# Side-chain changes in a minibinder against a lipocalin-like protein

The site on this target, a lipocalin-like domain-containing protein from Bacteroidota, poses a mixed chemical problem. Aromatic and aliphatic side chains lie beside charged and polar ones, so a binder has to cover greasy surface without stranding groups that need water or a hydrogen-bond partner.

Target sequence: MKNIKFFSAVFIAAIMLTSFQSCEKYPENPIISLVSRAERVSNTWKVDNYKLNGNDYTSLVSGYTETFTKEGAYSYDWGILSGTGTWAFENKDEEVRITGIDNQTTRTLYIVKLQEKEFWYYYLDGTDKHEFHMIEN

The starting design is a 67-residue minibinder with three helices: NEEEELEEELFNIIIEYLKKKQGIDEDEFDEDLLEEIKQIVKILINFPSKNNAKRVIKILEKELKKQ

The predicted pose of the binder on its target:
Amino acid sequence: MKNIKFFSAVFIAAIMLTSFQSCEKYPENPIISLVSRAERVSNTWKVDNYKLNGNDYTSLVSGYTETFTKEGAYSYDWGILSGTGTWAFENKDEEVRITGIDNQTTRTLYIVKLQEKEFWYYYLDGTDKHEFHMIEN
Amino acid sequence: NEEEELEEELFNIIIEYLKKKQGIDEDEFDEDLLEEIKQIVKILINFPSKNNAKRVIKILEKELKKQ
Repeated sequence: MKNIKFFSAVFIAAIMLTSFQSCEKYPENPIISLVSRAERVSNTWKVDNYKLNGNDYTSLVSGYTETFTKEGAYSYDWGILSGTGTWAFENKDEEVRITGIDNQTTRTLYIVKLQEKEFWYYYLDGTDKHEFHMIEN
Repeated sequence: NEEEELEEELFNIIIEYLKKKQGIDEDEFDEDLLEEIKQIVKILINFPSKNNAKRVIKILEKELKKQ
């Protein structure tokens, strides 16, 4: 059986050498508003699902984690690659702007879902749409 | 144009890595595999930052020099 994502997963695993760990099932977030949006986003997130232009490439980023702190710090870890930046809410807290990723990259995350243990967003890079369903690590 | 040069560099070094370190023969690079490599490049070129694409290239260059 030929699987295009099999080659991708094998290649990325060979380069990144990351450990994947299953979290326990994520609980349903009861609802709302006892925990601020800043407190919700302030977490360490791992990838549950990822799509590039509607195509599922989750296996390529399965070892990727990112952390947002209440103090506005951002960091990521992807095996042997890691880096930092800063973050802030924008557009009435509907967007997260991450600036200075590795002292150069700025990215705007468009929030789709933000709960205590789920953080879904997308960002655009030219014509490419990157969609992440993150869960608490 | 600089991004296009980086994309080509990344694409080519991935192919060379697959040939030398993963044992993929030249005739196994059909259209499907080449398209998959292009998708990998799209992911790596700016994620999490443009600096990481250059770091991946340097890592692969080092691996290719190992015996």

All structures and binding effects here are computed, and none has been tested by experiment. Each trial alters the working design, the best binder so far, and is compared with it. Changes made together share one outcome.

## Trial 1: E to K at position 3, N to K at position 51

Binder E3, in helix 1, has no stable contact, while N51, in helix 3, makes a backbone hydrogen bond with target Q104. Predicted affinity rises sharply, and this becomes the working design. K3 forms a salt bridge with target D125, and K51 keeps the Q104 bond while settling against target D102. Placing positive charge near these aspartates probably helps, though the share of each lysine is unknown.

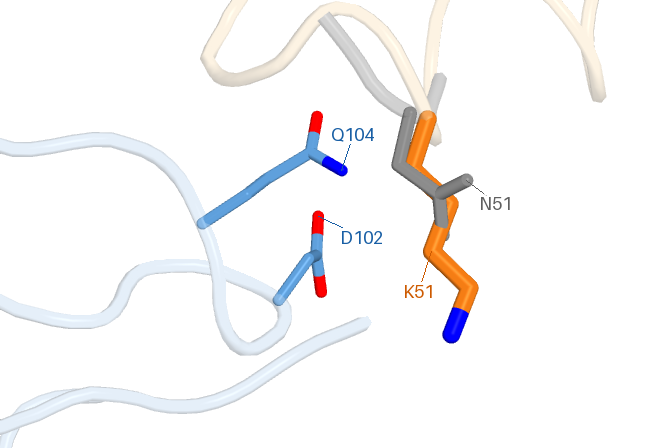
N to K at position 51 with target D102 and Q104; close-ups show the old side chain in gray, the new in orange and target residues in blue. In every panel, a dashed line is a polar contact in that particular model; the text counts only contacts that most of the models share.

## Trial 2: E to P at position 31, L to M at position 33

In helix 2, binder E31 has no lasting partner and L33 rests on target F7. The pair ranks far worse and is dropped. P31 also finds no partner, M33 lies against target I4, and binder R55 loses a hydrogen bond to target Y76. Proline might disturb the helix, but the contacts do little to explain so large a drop.

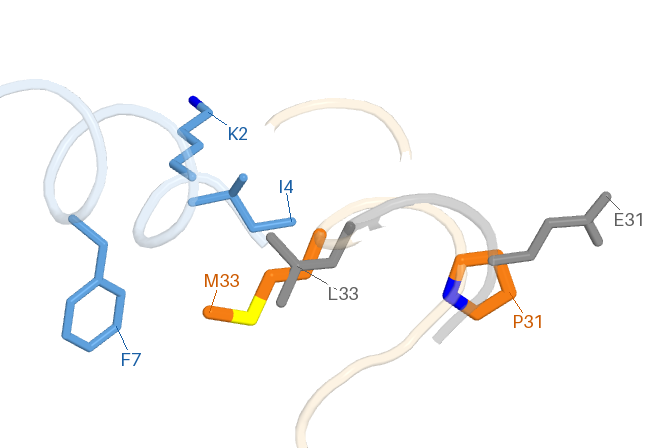
E to P at position 31 and L to M at position 33, with target K2, I4 and F7.

## Trial 3: P to F at position 48, R to K at position 55

Binder P48, in the loop after helix 2, touches target Y76 and I101 and bonds through its backbone to R107. Binder R55 engages target Y76, L81, S82 and D102. Predicted binding is greatly reduced, so neither change is kept. No reliable bound arrangement emerges, leaving the cause uncertain, although losing proline's rigidity or arginine's broad hydrogen bonding could contribute.

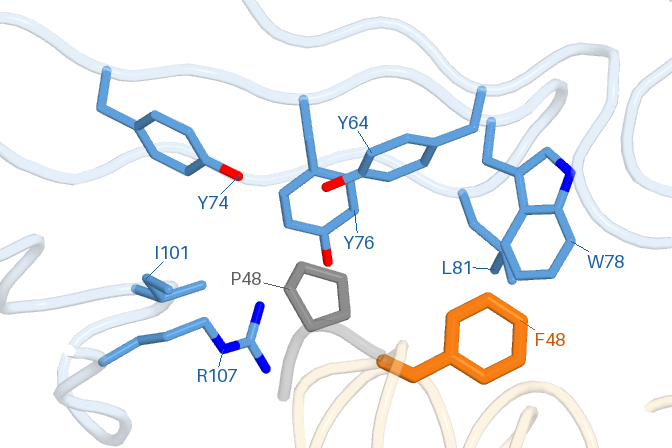
P to F at position 48, with target residues including Y76, W78, I101 and R107.

## Trial 4: N to G at position 46, F to V at position 47

At the end of helix 2, binder N46 hydrogen-bonds to target D125 and, through its backbone, to R107. Binder F47 lies among target V61, Y64, W78 and F132. The variant ranks far better and becomes the working design.

The binder shifts on the target. The G46 backbone bonds to target R107 and Y123, while V47 nestles among Y50, Y64, W78 and F132 and adds a backbone bond to R107. Binder K3 now reaches target D128 too. The smaller pair plausibly lets the backbone sit closer to its polar partners.

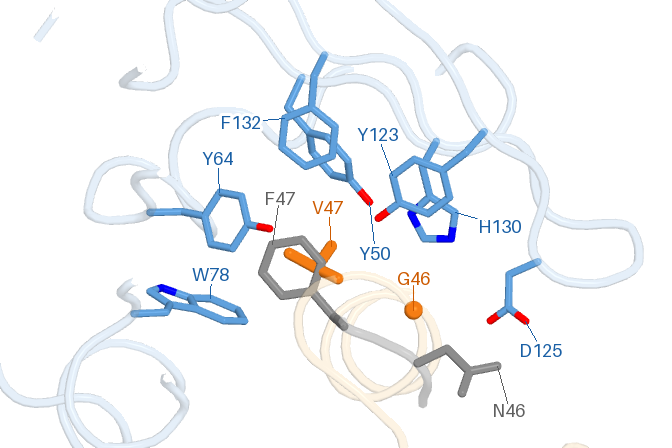
N to G at position 46 and F to V at position 47, with target residues including Y50, Y64, W78, Y123 and F132.

## Trial 5: L to I at position 44, R to K at position 55

Binder L44, in helix 2, contacts target W78, and R55 now hydrogen-bonds to the backbone of target I80. These changes are predicted to weaken binding greatly and are set aside. I44 turns to target F11, K55 leans on L81, and binder V47 loses its bond to target R107. Branching nearer the backbone may fit poorly at position 44, but the lysine could also contribute.

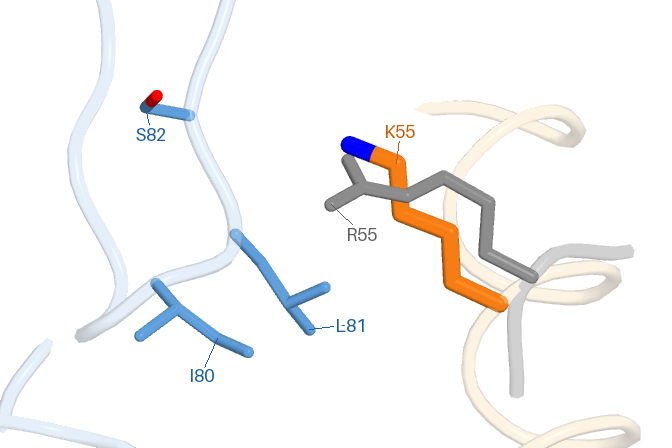
R to K at position 55, with target I80, L81 and S82.

## Trial 6: G to M at position 46, P to M at position 48

The backbone of binder G46 bonds to target R107 and Y123, while P48 sits against target Y76 and W78 and also bonds to R107. By the model, this variant is far less likely to bind, and it is discarded. Its placement is too uncertain to assign contacts. Long, flexible methionines may crowd or loosen a turn built on glycine and proline.

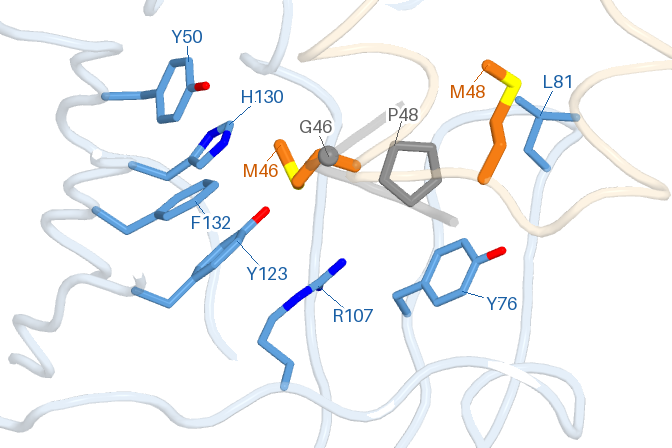
G to M at position 46 and P to M at position 48, with target residues including Y76, R107 and Y123.

## Trial 7: K to H at position 3, I to M at position 14

Binder K3 forms salt bridges with target D125 and D128, and I14, also in helix 1, rests on target F11. Predicted affinity falls, and the working design stays. H3 only grazes D125, and M14 holds no contact. Histidine is shorter than lysine and mostly neutral, so it probably serves the acidic loop poorly, though the lost F11 packing may matter too.

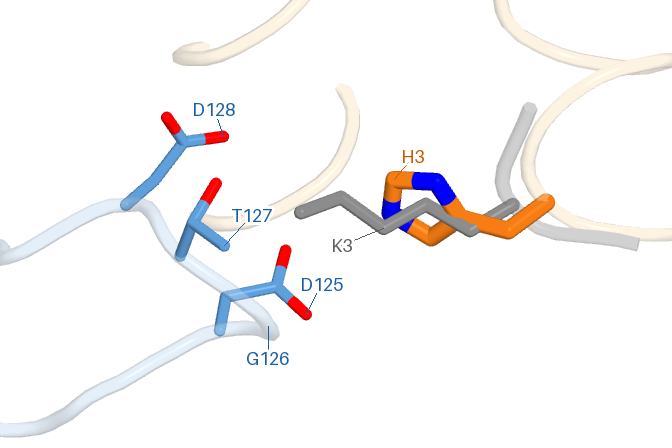
K to H at position 3, with target D125, G126, T127 and D128.

## Trial 8: Q to N at position 39, P to F at position 48

Binder Q39, in helix 2, lies against target L52 and Y57, and P48 meets target Y76, W78 and R107. The result ranks worse and is not retained. N39 keeps its partners and adds a hydrogen bond to Y57. F48 spreads over target V61, Y64, Y76, W78 and L81, but its R107 bond disappears and binder L44 and V47 lose W78. The ring may gain its contacts at its neighbors' expense.

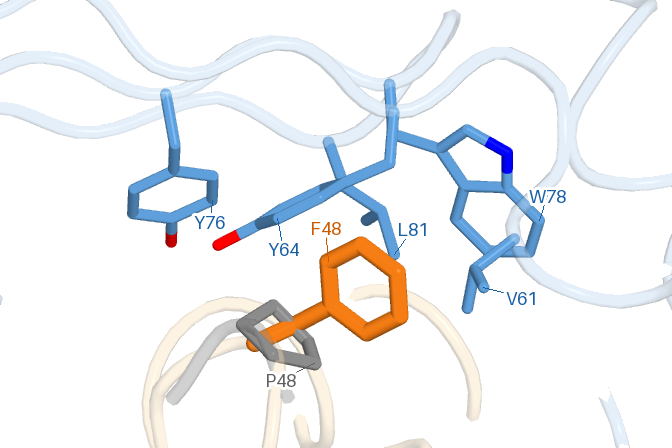
P to F at position 48, with target V61, Y64, Y76, W78 and L81.

## Trial 9: K to H at position 42, L to V at position 44

Binder K42, in helix 2, runs along target L52 and forms a salt bridge with D128, while L44 touches target W78. Predicted binding is reduced, and both changes are dropped. H42 hydrogen-bonds to D128 but gives up L52 and the salt bridge, and V44 has no consistent partner. Both replacements may simply be too short.

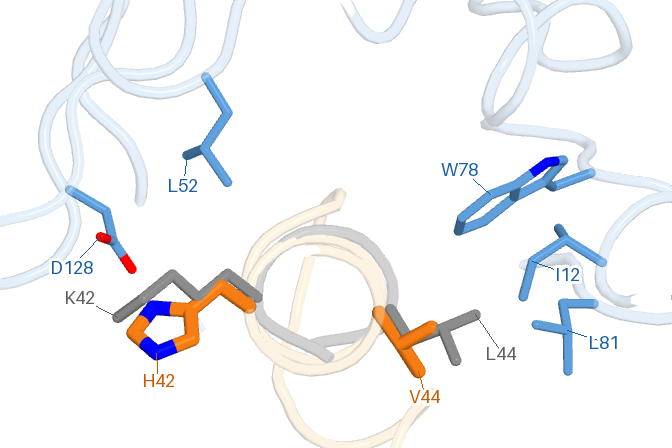
K to H at position 42 and L to V at position 44, with target residues including L52, W78 and D128.

## Trial 10: E to D at position 7, K to A at position 42

Binder E7, in helix 1, sits near the like charge of target D128, which K42 engages along with target L52. Predicted affinity falls steeply, so the working design stands. D7 is clear of D128, A42 merely brushes the target, and the binder shifts, with L44 and P48 losing target W78. Any relief of repulsion seems outweighed by removing the long, basic side chain.

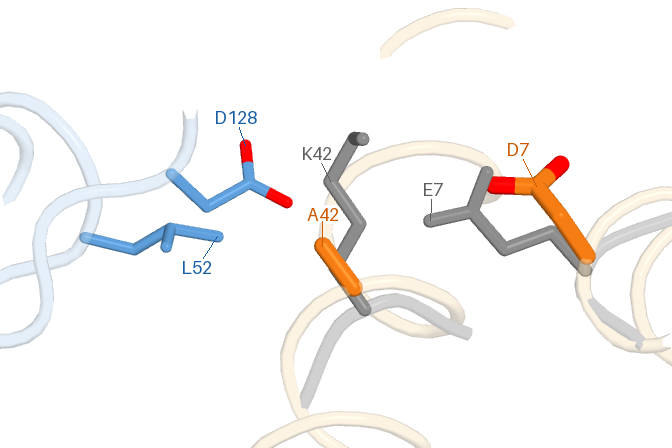
E to D at position 7 and K to A at position 42, with target L52 and D128.

## Trial 11: I to Y at position 40, I to N at position 45

In helix 2, binder I40 contacts target S8 and I12, whereas I45 just skims target D125. Predicted binding is essentially unchanged, and the pair is not adopted. The binder repositions, with Y40 on target L60 and N45 only faintly touching R107 and D125. Binder P48 gains target Y64 and I101 while K3 loses its D125 salt bridge, so gains and losses may cancel.

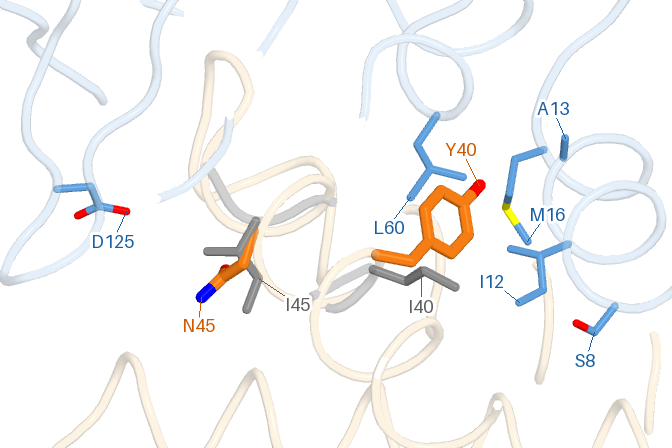
I to Y at position 40 and I to N at position 45, with target residues including S8, I12, L60 and D125.

## Trial 12: I to V at position 14, I to L at position 45

Binder I14 leans on target F11, and I45 lies at the margin of target D125. The variant is less likely to bind, by the model, and is left behind. V14 and L45 keep the same partners, and the only contact lost is between binder Q39 and target L52. The contacts offer no clear explanation.

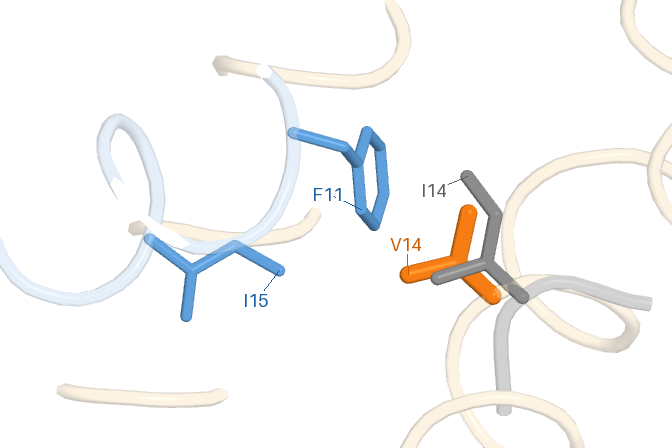
I to V at position 14, with target F11 and I15.

## Trial 13: I to F at position 24, N to D at position 52

Binder I24, in a loop, has no regular contact. Binder N52, in helix 3, touches target L81 and hydrogen-bonds to Y76 and the S82 backbone. The design ranks about the same, and the changes are not carried forward. F24 remains unengaged, D52 preserves those interactions, and binder K51 gains a salt bridge with target D102. Aspartate's resemblance to asparagine in shape probably explains the tolerance.

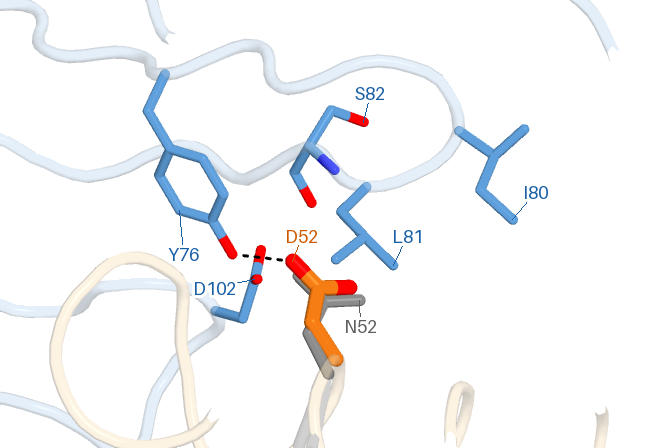
N to D at position 52, with target Y76, I80, L81, S82 and D102.

## Trial 14: K to R at position 42, K to S at position 51

Binder K42 spans target L52 and D128, and K51 rests against target D102. Predicted affinity holds roughly level, so the working design remains. R42 covers both partners, though without the salt bridge, and S51 hydrogen-bonds to D102. A long, basic residue appears sufficient at position 42, and position 51 seems able to do without a charge.

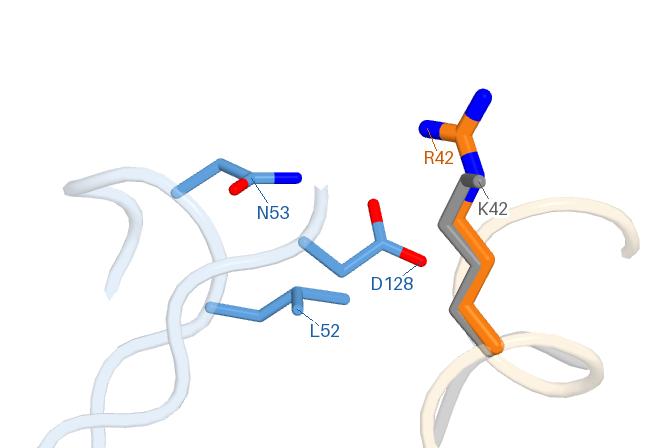
K to R at position 42, with target L52, N53 and D128.

## Trial 15: K to Q at position 3, K to E at position 51

Binder K3 pairs with target D125 and D128, while K51 adjoins target D102. The changes are predicted to weaken binding and are not kept. The binder moves, Q3 scarcely reaches D125, and E51 stays against D102. Losing the salt bridges and placing one acid beside another are both plausible costs.

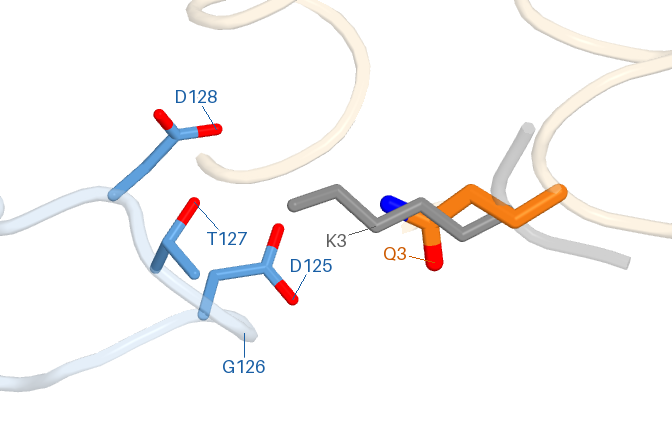
K to Q at position 3, with target D125, G126, T127 and D128.

## Trial 16: P to F at position 48, R to K at position 55

The changes of trial 3 recur, now alongside binder G46 and V47. P48 meets target Y76, W78 and R107, and R55 bonds to the backbone of target I80. The variant ranks worse and is dropped. K55 keeps its bond, while F48 covers target Y64, Y76, W78 and L81 and trades its backbone bond to R107 for one to Y76. As in trial 8, binder L44 and V47 lose W78, which suggests that the ring displaces them.

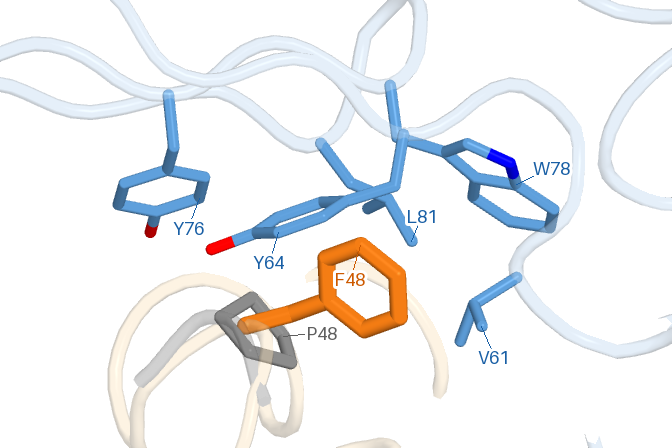
P to F at position 48, with target V61, Y64, Y76, W78 and L81.

## Trial 17: V to A at position 47, K to V at position 51

Binder V47 sits among target Y50, Y64, W78 and F132 with its backbone bonded to R107, and K51 touches target D102. Predicted binding is sharply reduced, and neither change is retained. A47 makes only glancing contacts and loses the R107 bond, while V51 remains against D102. Alanine probably underfills the aromatic pocket, though a greasy valine beside aspartate may add to the cost.

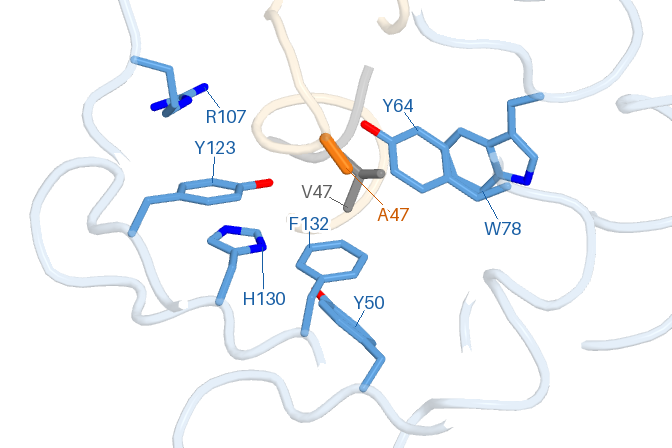
V to A at position 47, with target residues including Y50, Y64, W78, R107 and F132.

## The final design and what the target favors

The best design comes from trial 4 and ranks far better than the start, with a confidently modeled interface. It carries the new binder residues K3, G46, V47 and K51.

Final sequence: NEKEELEEELFNIIIEYLKKKQGIDEDEFDEDLLEEIKQIVKILIGVPSKKNAKRVIKILEKELKKQ

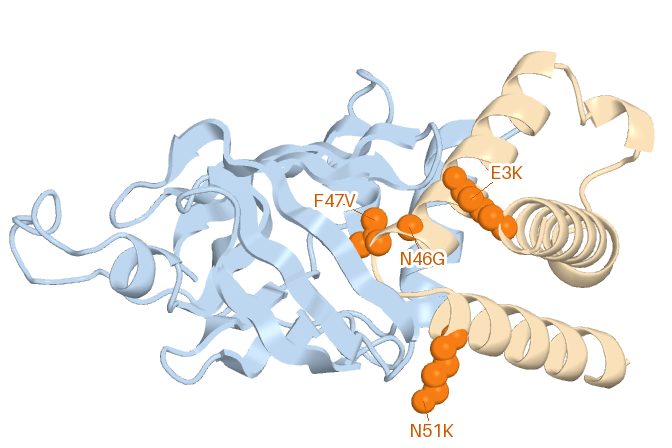
The whole final complex, with the target in pale blue, the binder in pale orange and side chains that differ from the start as orange spheres.

Because every trial pairs its changes, preferences at single positions are inferences. The predictions favor a compact turn at binder positions 46 to 48. Glycine, valine and proline there present backbone to target R107 and Y123 and fit nonpolar surface against Y50, Y64, Y76, W78 and F132. Binder I43 and L44 extend the packing on target W78, while I14 and Y17 cover target F11.

Around this core, the predictions favor long, basic side chains facing the target's acidic loop: lysine at binder position 3 for D125 and D128, and lysine or arginine at 42 for D128 and L52. Lysine or serine suits position 51 beside target D102, and asparagine or aspartate suits 52 near Y76 and S82. Arginine is the safer choice at 55, although lysine appears there only alongside other suspect changes.

The predictions argue against bulky replacements at positions 46 and 48, alanine at 47, isoleucine or valine at 44, and short or neutral residues at 3 and 42. A side chain that adds contacts of its own can still leave the design worse off if it pushes its neighbors away from target W78.